The target was a bacterial OmpA family protein, possibly a single domain of it. Its site comprised an exposed β-strand edge, the helix beside it and residues near the N-terminus.

Target sequence: MAGIKAQPGWLIVITGHTDATGKDENNLRLSRARASAVHDWIQHMGDIPSNCLAVQGLGASQPIESNDTEQGRSANRRVEIRLVPEAGACQSSTAGSGLQPLSHSATSNS

The starting design was a 72-residue minibinder: GEYEFDSDTIKSIHLERRNGRPTLVLEYKPNNPEAEEIMRLLEGKTKKELALREFFKEQLKKMIEEAIKEQQ

This is the structural model for those sequences.
């Protein structure tokens, strides 16, 4: 676990991507699942609070290479991890300990 | 550097710059591994799996250090 630790004021953003084969809905689910696996590993192995991490699955919506060649599709099948400055991210809480749940469907705009 | 692993799931792990930010990239093989299988690779005990894990940790640390340094 050495070498990975919480960075107050910074957010570790983990984004999953697919190539453009298959259905958009399936690609979103797959990309999110892969990013979540990486997130879970980082969180558990580093004992890092969930307010230090964010997960996105973007499916095939942000290719970095052409989806018309196998070489380009291979490059698009990826998980990206970045550290971004975010005021309030990864801070010790002194009141109201929880982060908002990731249950956006429970608060959906119906 | 980039390091390519002999694994069924991960093609490469490399650090690069995207939109001016250090970004750690895990490329995976086209077999669409399940999320649980990715976790098994990162928690594995064989010499190859331990090497993958240590390289991932080293690259993640480098990515974090570069990002913070550039904010200064």
């Amino acid at each position: 676990m050495a070498g990975i630790k919480a960075q107050p004021g910074w957010l570790i953003v983990i984004t999953g991507h697919t190539d453009a084969t298959g259905k958009d809905e399936n690609n979103l689910r797959l990309s999110r699942a892969r990013a979540s696996a990486v997130h879970d590993w980082i969180q558990h192995m580093g004992d890092i609070p969930s307010n230090c991490l964010a997960v996105q699955g973007l499916g095939a919506s942000q290719p970095i290479e052409s989806n018309d060649t196998e070489q380009g599709r291979s490059a698009n099948r990826r998980v990206e991890i970045r550290l971004v400055p975010e005021a309030g991210a990864c801070q010790s809480s002194t009141a109201g300990s929880g982060l908002q749940p990731l249950s956006h469907s429970a608060t959906s705009n119906s | 550097g980039e390091y390519e692993f002999d694994s069924d799931t991960i093609k490469s792990i490399h650090l690069e710059r995207r939109n001016g930010r250090p970004t750690l990239v895990l490329e995976y093989k086209p077999n669409n591994p399940e999320a649980e299988e990715i976790m098994r690779l990162l928690e594995g005990k064989t010499k190859k799996e331990l090497a993958l894990r240590e390289f991932f940790k080293e690259q993640l640390k480098k990515m974090i250090e570069e990002a913070i340094k550039e904010q200064q």

The binder's second strand paired with target Arg77, Val79 and Ile81, and its two helices covered the neighbouring surface. All structures and effects on binding here were computed estimates, not measurements. Each mutant was compared with the working design, the best up to that point. Edited positions always belong to the binder.

The first mutant carried Leu26Ala and Gln71Met. Leu26 had packed against target Ile81, and Gln71 against target Trp10. With these edits adopted, the target was predicted to be held more weakly. Ala26 kept the backbone hydrogen bond to target Val79 but no longer reached Ile81, while Met71 still met Trp10. A methyl group was probably too small to fill the space beside the paired strands.

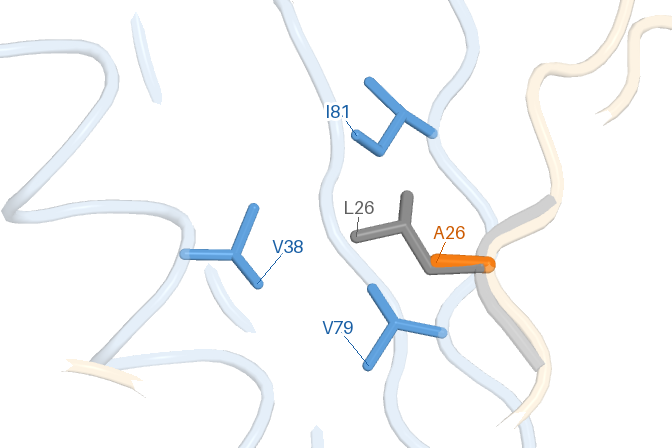
Leu26Ala near target Val38, Val79 and Ile81, with the old side chain gray, the new one orange and target residues blue. Throughout, dashed lines are the polar contacts of just the one model drawn; the text counts only contacts that most of the models share.

Asn31Gln and Met39Tyr changed a loop residue with no steady contact and a first-helix residue lying on target Ala37 and Asp40. Predicted binding rose, and this mutant became the working design. Tyr39 packed against target Asp40 and hydrogen-bonded to it, while Gln31 only grazed target Leu30 and Arg34. A hydroxyl can donate to a carboxylate as methionine cannot, which may explain the gain, though neither edit was tried alone.

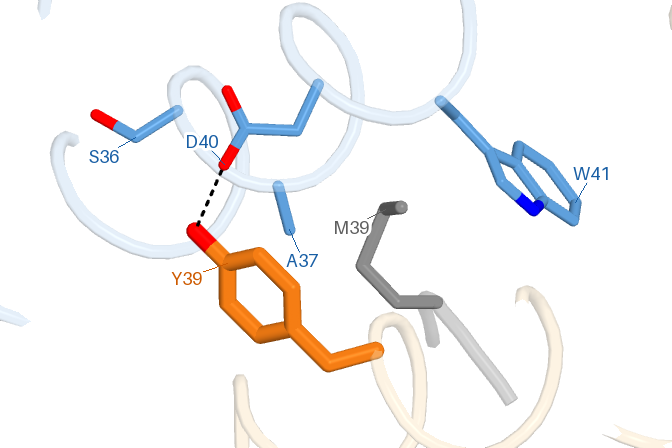
Met39Tyr near target Ala37, Asp40 and Trp41.

Phe56Arg and Met63Gln altered the second helix, where Phe56 had touched target Trp41, Ile42, Met45 and Ile81, and Met63 target Ile81 and Arg82. Swapping them in left a far weaker predicted binder. The complex had no reliable modelled arrangement. Burying a charge and an amide against largely hydrophobic surface was the likely problem.

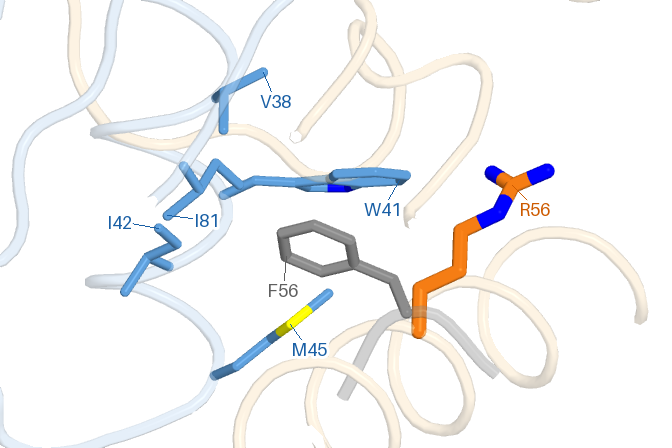
Phe56Arg, overlaid on the earlier pose, near target Trp41, Ile42, Met45 and Ile81.

Ile38Tyr and Ile64Phe replaced residues resting on target Ala37 and on target Gln7 and Leu83, respectively. The target was expected to be held about equally tightly, so the working design stood. Tyr38 reached target Leu30, and Phe64 lay against target Ile4, Ile12 and Leu83. Both rings seemed to find room, trading old contacts for comparable ones.

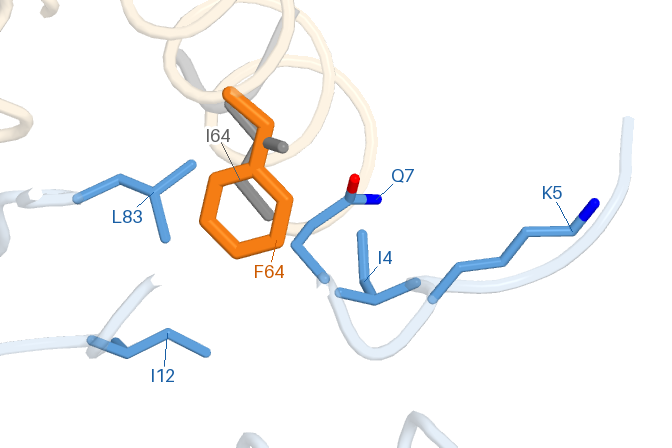
Ile64Phe near target Ile4, Gln7, Ile12 and Leu83.

Arg21Ser came with Leu42Tyr. Arg21 had leaned on target Arg82, and Leu42 on target Trp41 and His44. Computed binding stayed about level, and neither edit was kept. Ser21 made no lasting contact, while Tyr42 retained both partners and added target Asp40. A contact between two positively charged arginines may have been worth little.

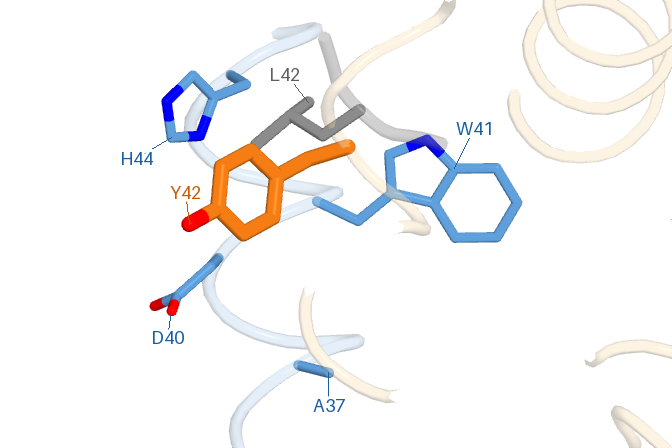
Leu42Tyr near target Asp40, Trp41 and His44.

In Glu27Gln with Ile68Glu, the old glutamate had only brushed target Ser74, Ala75, Arg77 and Arg78, while Ile68 had packed against target Gln7, Trp10 and Leu83. Swapping these in gave a weaker predicted binder. Gln27 remained peripheral, and Glu68 hydrogen-bonded to Gln7 but left Trp10 and Leu83. The polar bond probably did not repay the lost hydrophobic packing.

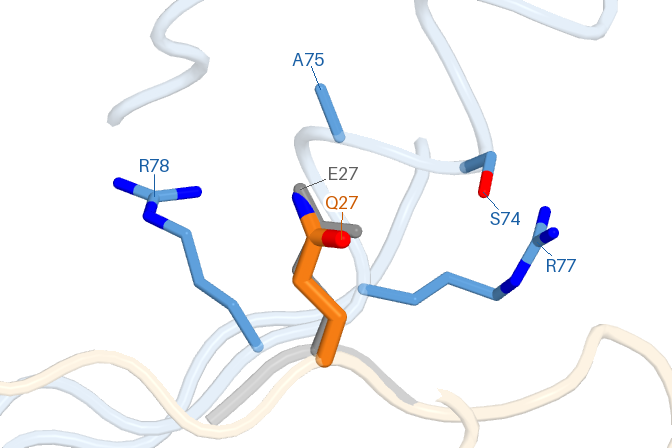
Glu27Gln near target Ser74, Ala75, Arg77 and Arg78.

Phe56Met and Ile68Trp revisited the phenylalanine spanning target Trp41, Ile42, Met45 and Ile81 and the isoleucine on target Gln7, Trp10 and Leu83. With both adopted, the modelled hold on the target loosened. Of those partners, Met56 kept only Trp41 and Trp68 only Gln7. Both were still hydrophobic, which suggested that shape mattered as well.

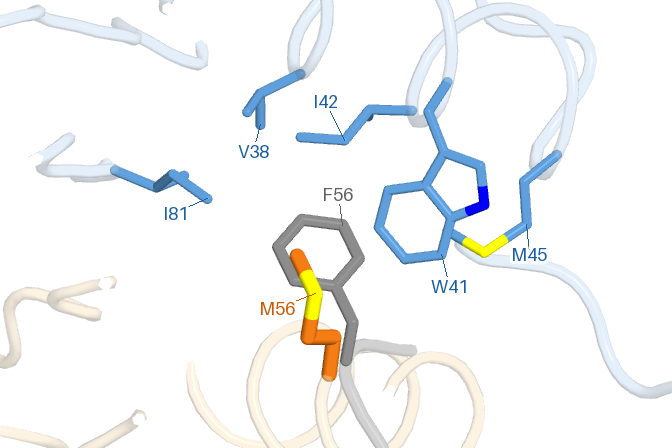
Phe56Met near target Trp41, Ile42, Met45 and Ile81.

Tyr28Asn was paired with Met63Trp. Tyr28 had lain against target Arg34, Arg77, Arg78 and Val79, and Met63 against target Ile81 and Arg82. Predicted binding dropped. Asn28 kept the backbone pairing with Arg77 but lost Arg78 and Val79. Trp63 added target Ile12, Leu83 and a hydrogen bond to the Ile81 backbone, although binder Phe56 lost some packing. Removing the tyrosine ring may have outweighed those gains, or the bulky indole may have disturbed its neighbours.

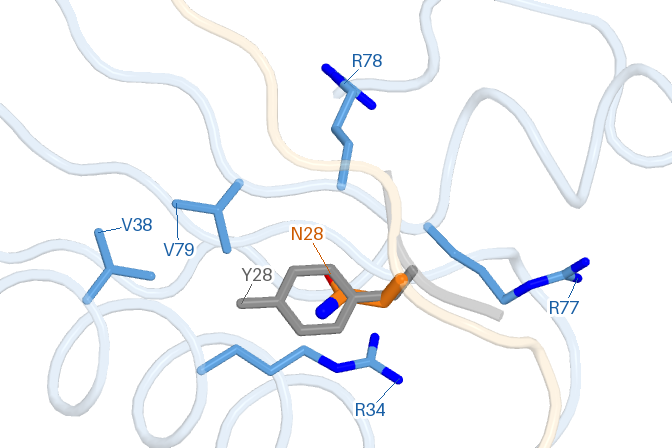
Tyr28Asn near target Arg34, Arg77, Arg78 and Val79.

Leu24Ile and Pro33Leu changed a strand residue that paired with and packed against target Ile81, and a proline that skimmed target Leu30. Swapping them in left about as good a predicted binder, and they were not retained. Ile24 preserved both interactions, and Leu33 made a backbone hydrogen bond to target Arg34. Branched hydrophobic residues suit strands, which probably made the exchange at 24 easy.

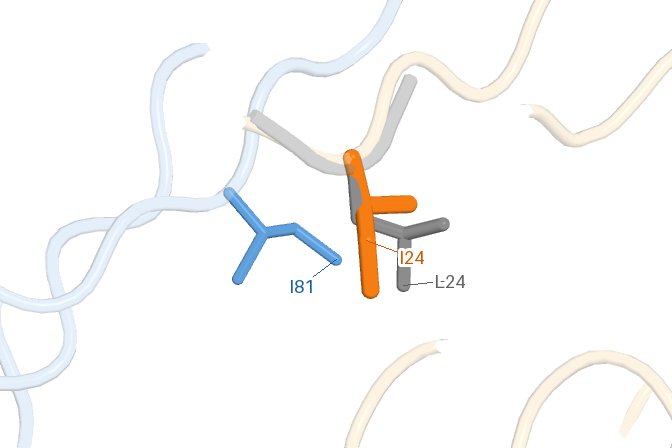
Leu24Ile beside target Ile81.

Tyr28Arg and Lys29Phe replaced the ring between target Arg34, Arg77, Arg78 and Val79, and a lysine at the fringe of Arg34 and Arg77. With them, the target was predicted to be held less tightly. Phe29 packed against Arg77, but Arg28 kept only its backbone pairing. As with asparagine, losing the ring was the likely cost, here perhaps compounded by placing a positive charge among arginines.

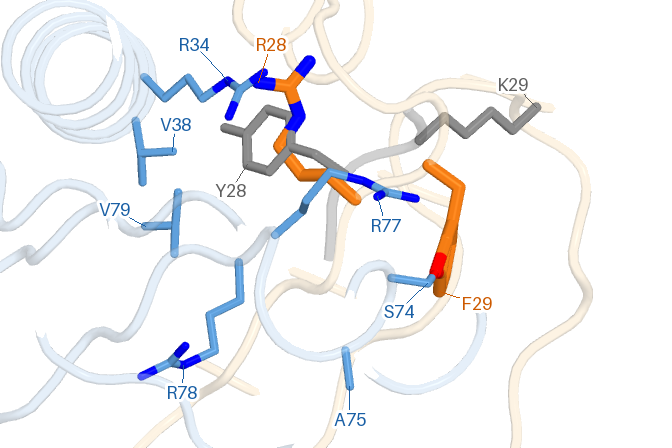
Tyr28Arg and Lys29Phe near target Arg34, Arg77, Arg78 and Val79.

Glu27Asp accompanied Leu42Tyr, at positions lightly touching target Ser74, Ala75, Arg77 and Arg78 and resting on target Trp41 and His44, respectively. Expected binding stayed roughly level, leaving the working design unchanged. Asp27 kept the charge and the same glancing contacts, and Tyr42 again added target Asp40. The extra reach of tyrosine apparently brought little in either pairing.

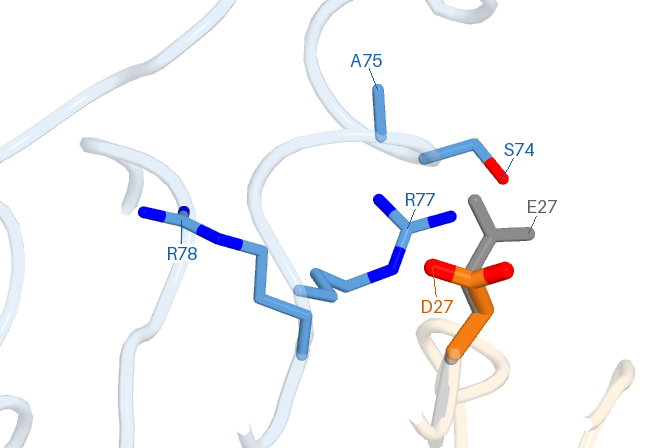
Glu27Asp near target Ser74, Ala75, Arg77 and Arg78.

Leu24Val and Lys29Thr shortened the residue on target Ile81 and the lysine grazing target Arg34 and Arg77. Swapping them in gave a comparable predicted binder, which was set aside. Val24 still paired with and packed against Ile81, and Thr29 just reached Arg77. Position 24 thus seemed to accept aliphatic side chains of somewhat different sizes.

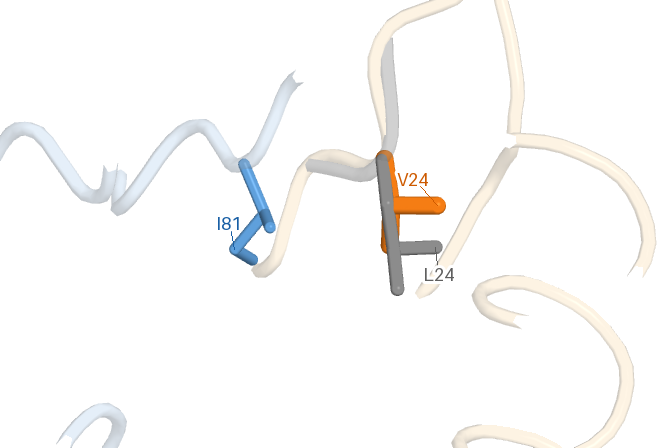
Leu24Val beside target Ile81.

Leu26Ile was combined with Gln71Asn. In the working design, Leu26 had packed against target Val79 and Ile81, and Gln71 against target Trp10. With these adopted, the target was predicted to be held more tightly, and the mutant became the working design. Ile26 kept the backbone bond to Val79 but packed against target Val38 instead, while Asn71 stayed on Trp10. Binder Ile38 also gained Val38, and binder Tyr39 gained target Trp41. Branching nearer the backbone may have seated the binder better against the target helix, though Asn71 could have contributed.

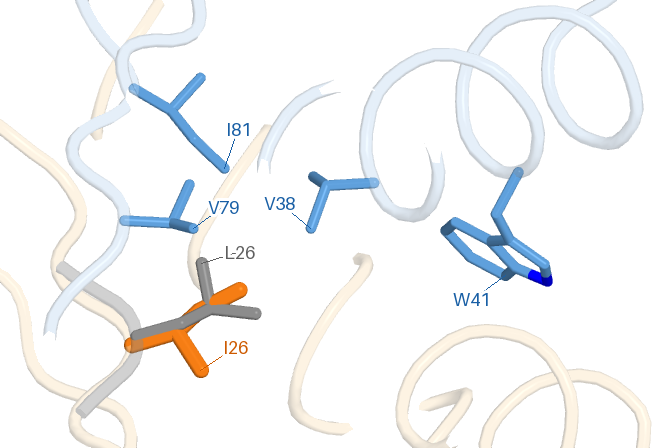
Leu26Ile near target Val38, Trp41, Val79 and Ile81.

Lys29Pro and Ala67Ser changed residues that brushed target Arg77 and sat on target Leu83, respectively. Computed binding dropped. Pro29 made a backbone hydrogen bond to Arg77 and Ser67 stayed on Leu83, but the binder's first helix lost packing against target Val38 and Trp41. Proline may have constrained the loop leading into that helix, or the serine hydroxyl may have suited leucine poorly.

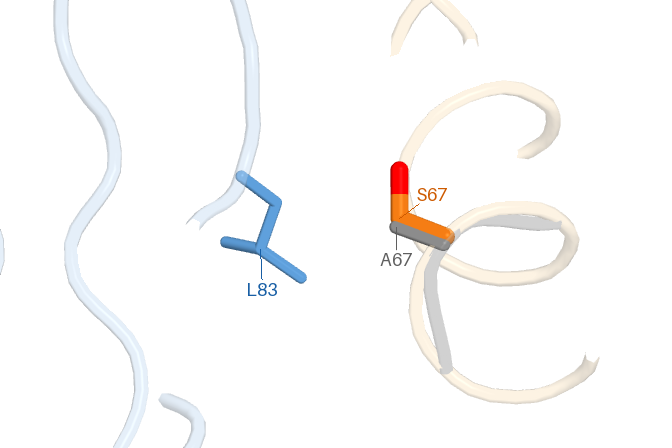
Ala67Ser beside target Leu83.

Leu24Asp and Leu60Pro replaced leucines that had contacted target Ile81 and target Ile4 and Ile42, respectively. Swapping them in left a much weaker predicted binder. No dependable binding mode emerged. Aspartate would put a charge where only aliphatic residues had served, and proline would interrupt the helix's hydrogen bonding, so either could have been responsible.

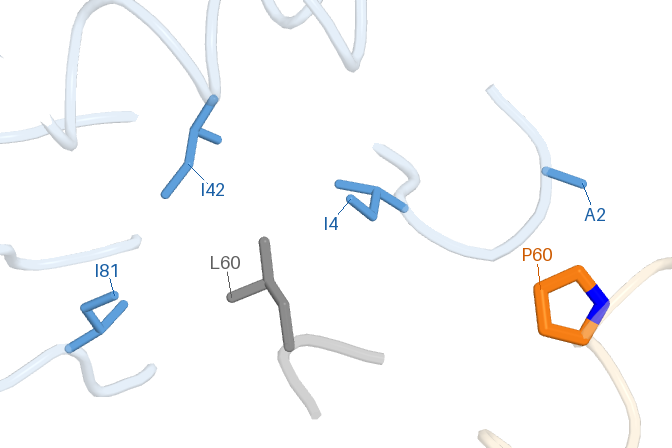
Leu60Pro, overlaid on the earlier pose, near target Ile4, Ile42 and Ile81.

Ala35Phe came with Phe56Leu. Ala35 had nestled against target Ala33 and Arg34, and Phe56 against target Trp41 and Ile81. With both adopted, the predicted hold on the target weakened. Phe35 moved to target Arg29 and Leu30, binder Ile38 and Tyr39 lost packing, and Leu56 no longer reached Ile81. The ring at 35 may have displaced the first helix, while leucine, like methionine, seemed unable to span the space at 56.

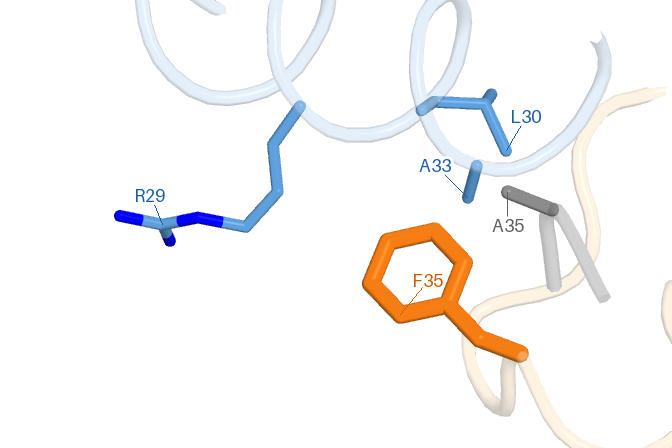
Ala35Phe near target Arg29, Leu30 and Ala33, with the old binder overlaid on the new pose.

Val25Thr and Glu43Lys altered residues lying against target Arg78 and target Trp41, respectively. Modelled binding fell. Thr25 still met Arg78, Lys43 had no steady partner, and binder Ala35 and Ile38 lost contacts with the target helix. The charge reversal may have shifted the first helix, but the contacts did not clearly explain the result.

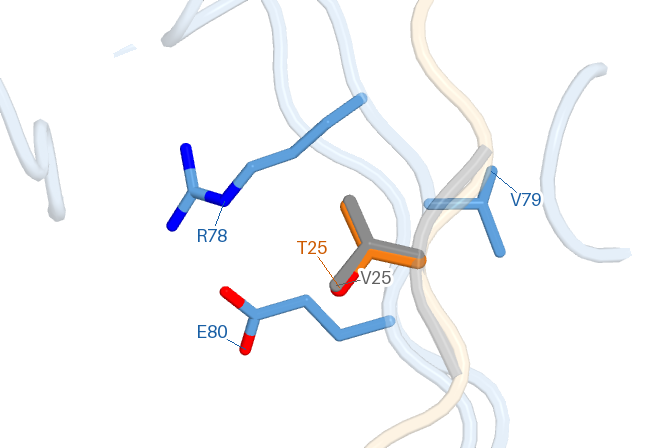
Val25Thr near target Arg78, Val79 and Glu80.

Met63Arg and Ala67Asn changed the methionine covering target Ile81, Arg82 and Leu83 and the alanine on Leu83. Swapping them in produced a far weaker predicted binder. Neither new residue held a steady contact, and the binder shifted, bringing its Tyr3 and Phe5 onto target Ala37. As in the mutant with Gln63, polar groups probably suited this hydrophobic stretch badly.

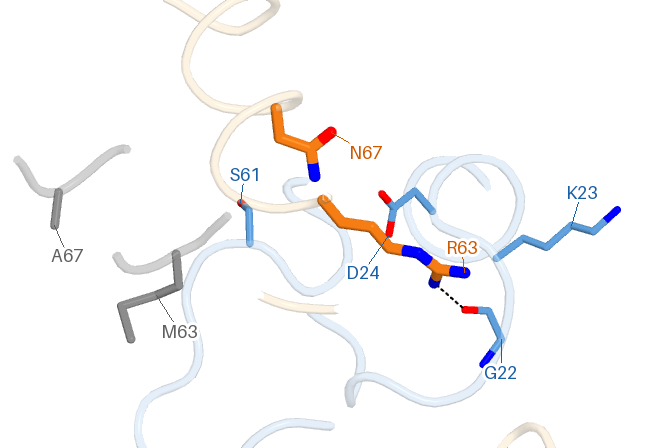
Met63Arg and Ala67Asn with target Gly22, Lys23, Asp24 and Ser61, the old binder overlaid on the new pose.

Ile26Leu and Lys57Leu replaced the isoleucine on target Val38 and a lysine lying along target Ile4, Trp41 and Met45. With these adopted, the target was expected to be held more weakly. Leu26 kept its backbone bond, but both it and binder Ile38 were out of contact with Val38, and Leu57 lost Met45. This agreed with a preference for isoleucine at 26, although the second edit prevented a clean test.

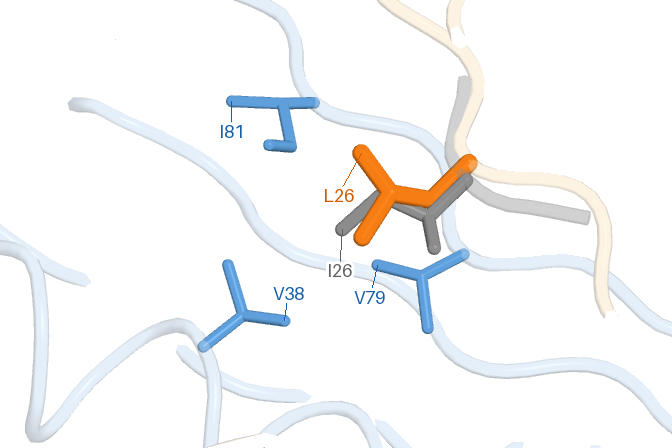
Ile26Leu near target Val38, Val79 and Ile81.

The best design overall carried Leu26Ile, Asn31Gln, Met39Tyr and Gln71Asn. It had a confidently modelled interface and was predicted to bind better than the start.

Final sequence: GEYEFDSDTIKSIHLERRNGRPTLVIEYKPQNPEAEEIYRLLEGKTKKELALREFFKEQLKKMIEEAIKENQ

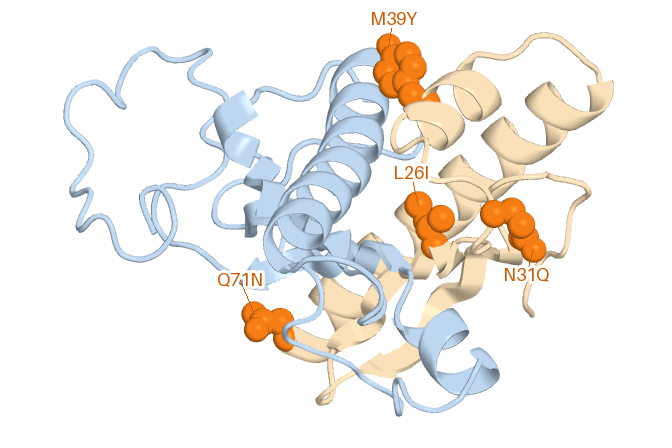
The final complex, with the target pale blue, the binder pale orange and side chains differing from the start as orange spheres.

Because edits came in pairs, the preferences at single positions remained inferences. The predictions favored a binder strand pairing through positions 24, 26 and 28 with target Ile81, Val79 and Arg77. That strand did best with leucine, isoleucine or valine at 24, isoleucine at 26 reaching target Val38, and tyrosine at 28 among the target's arginines. Along the target helix, they favored a small residue at binder position 35 and tyrosine at 39, beside target Asp40 and Trp41.

On the binder's second helix, the predictions favored a fitted hydrophobic face: Phe56 between target Trp41 and Ile81, Leu60 on target Ile4 and Ile42, Met63 and Ala67 by target Leu83, and Ile68 reaching target Trp10. Binder positions 21, 38, 42 and 64 appeared more forgiving. The predictions argued against trimming 26 to alanine, removing the rings at 28 or 56 and making 68 bulky or charged, and most strongly against mutants that put charge or proline into the hydrophobic contact surface.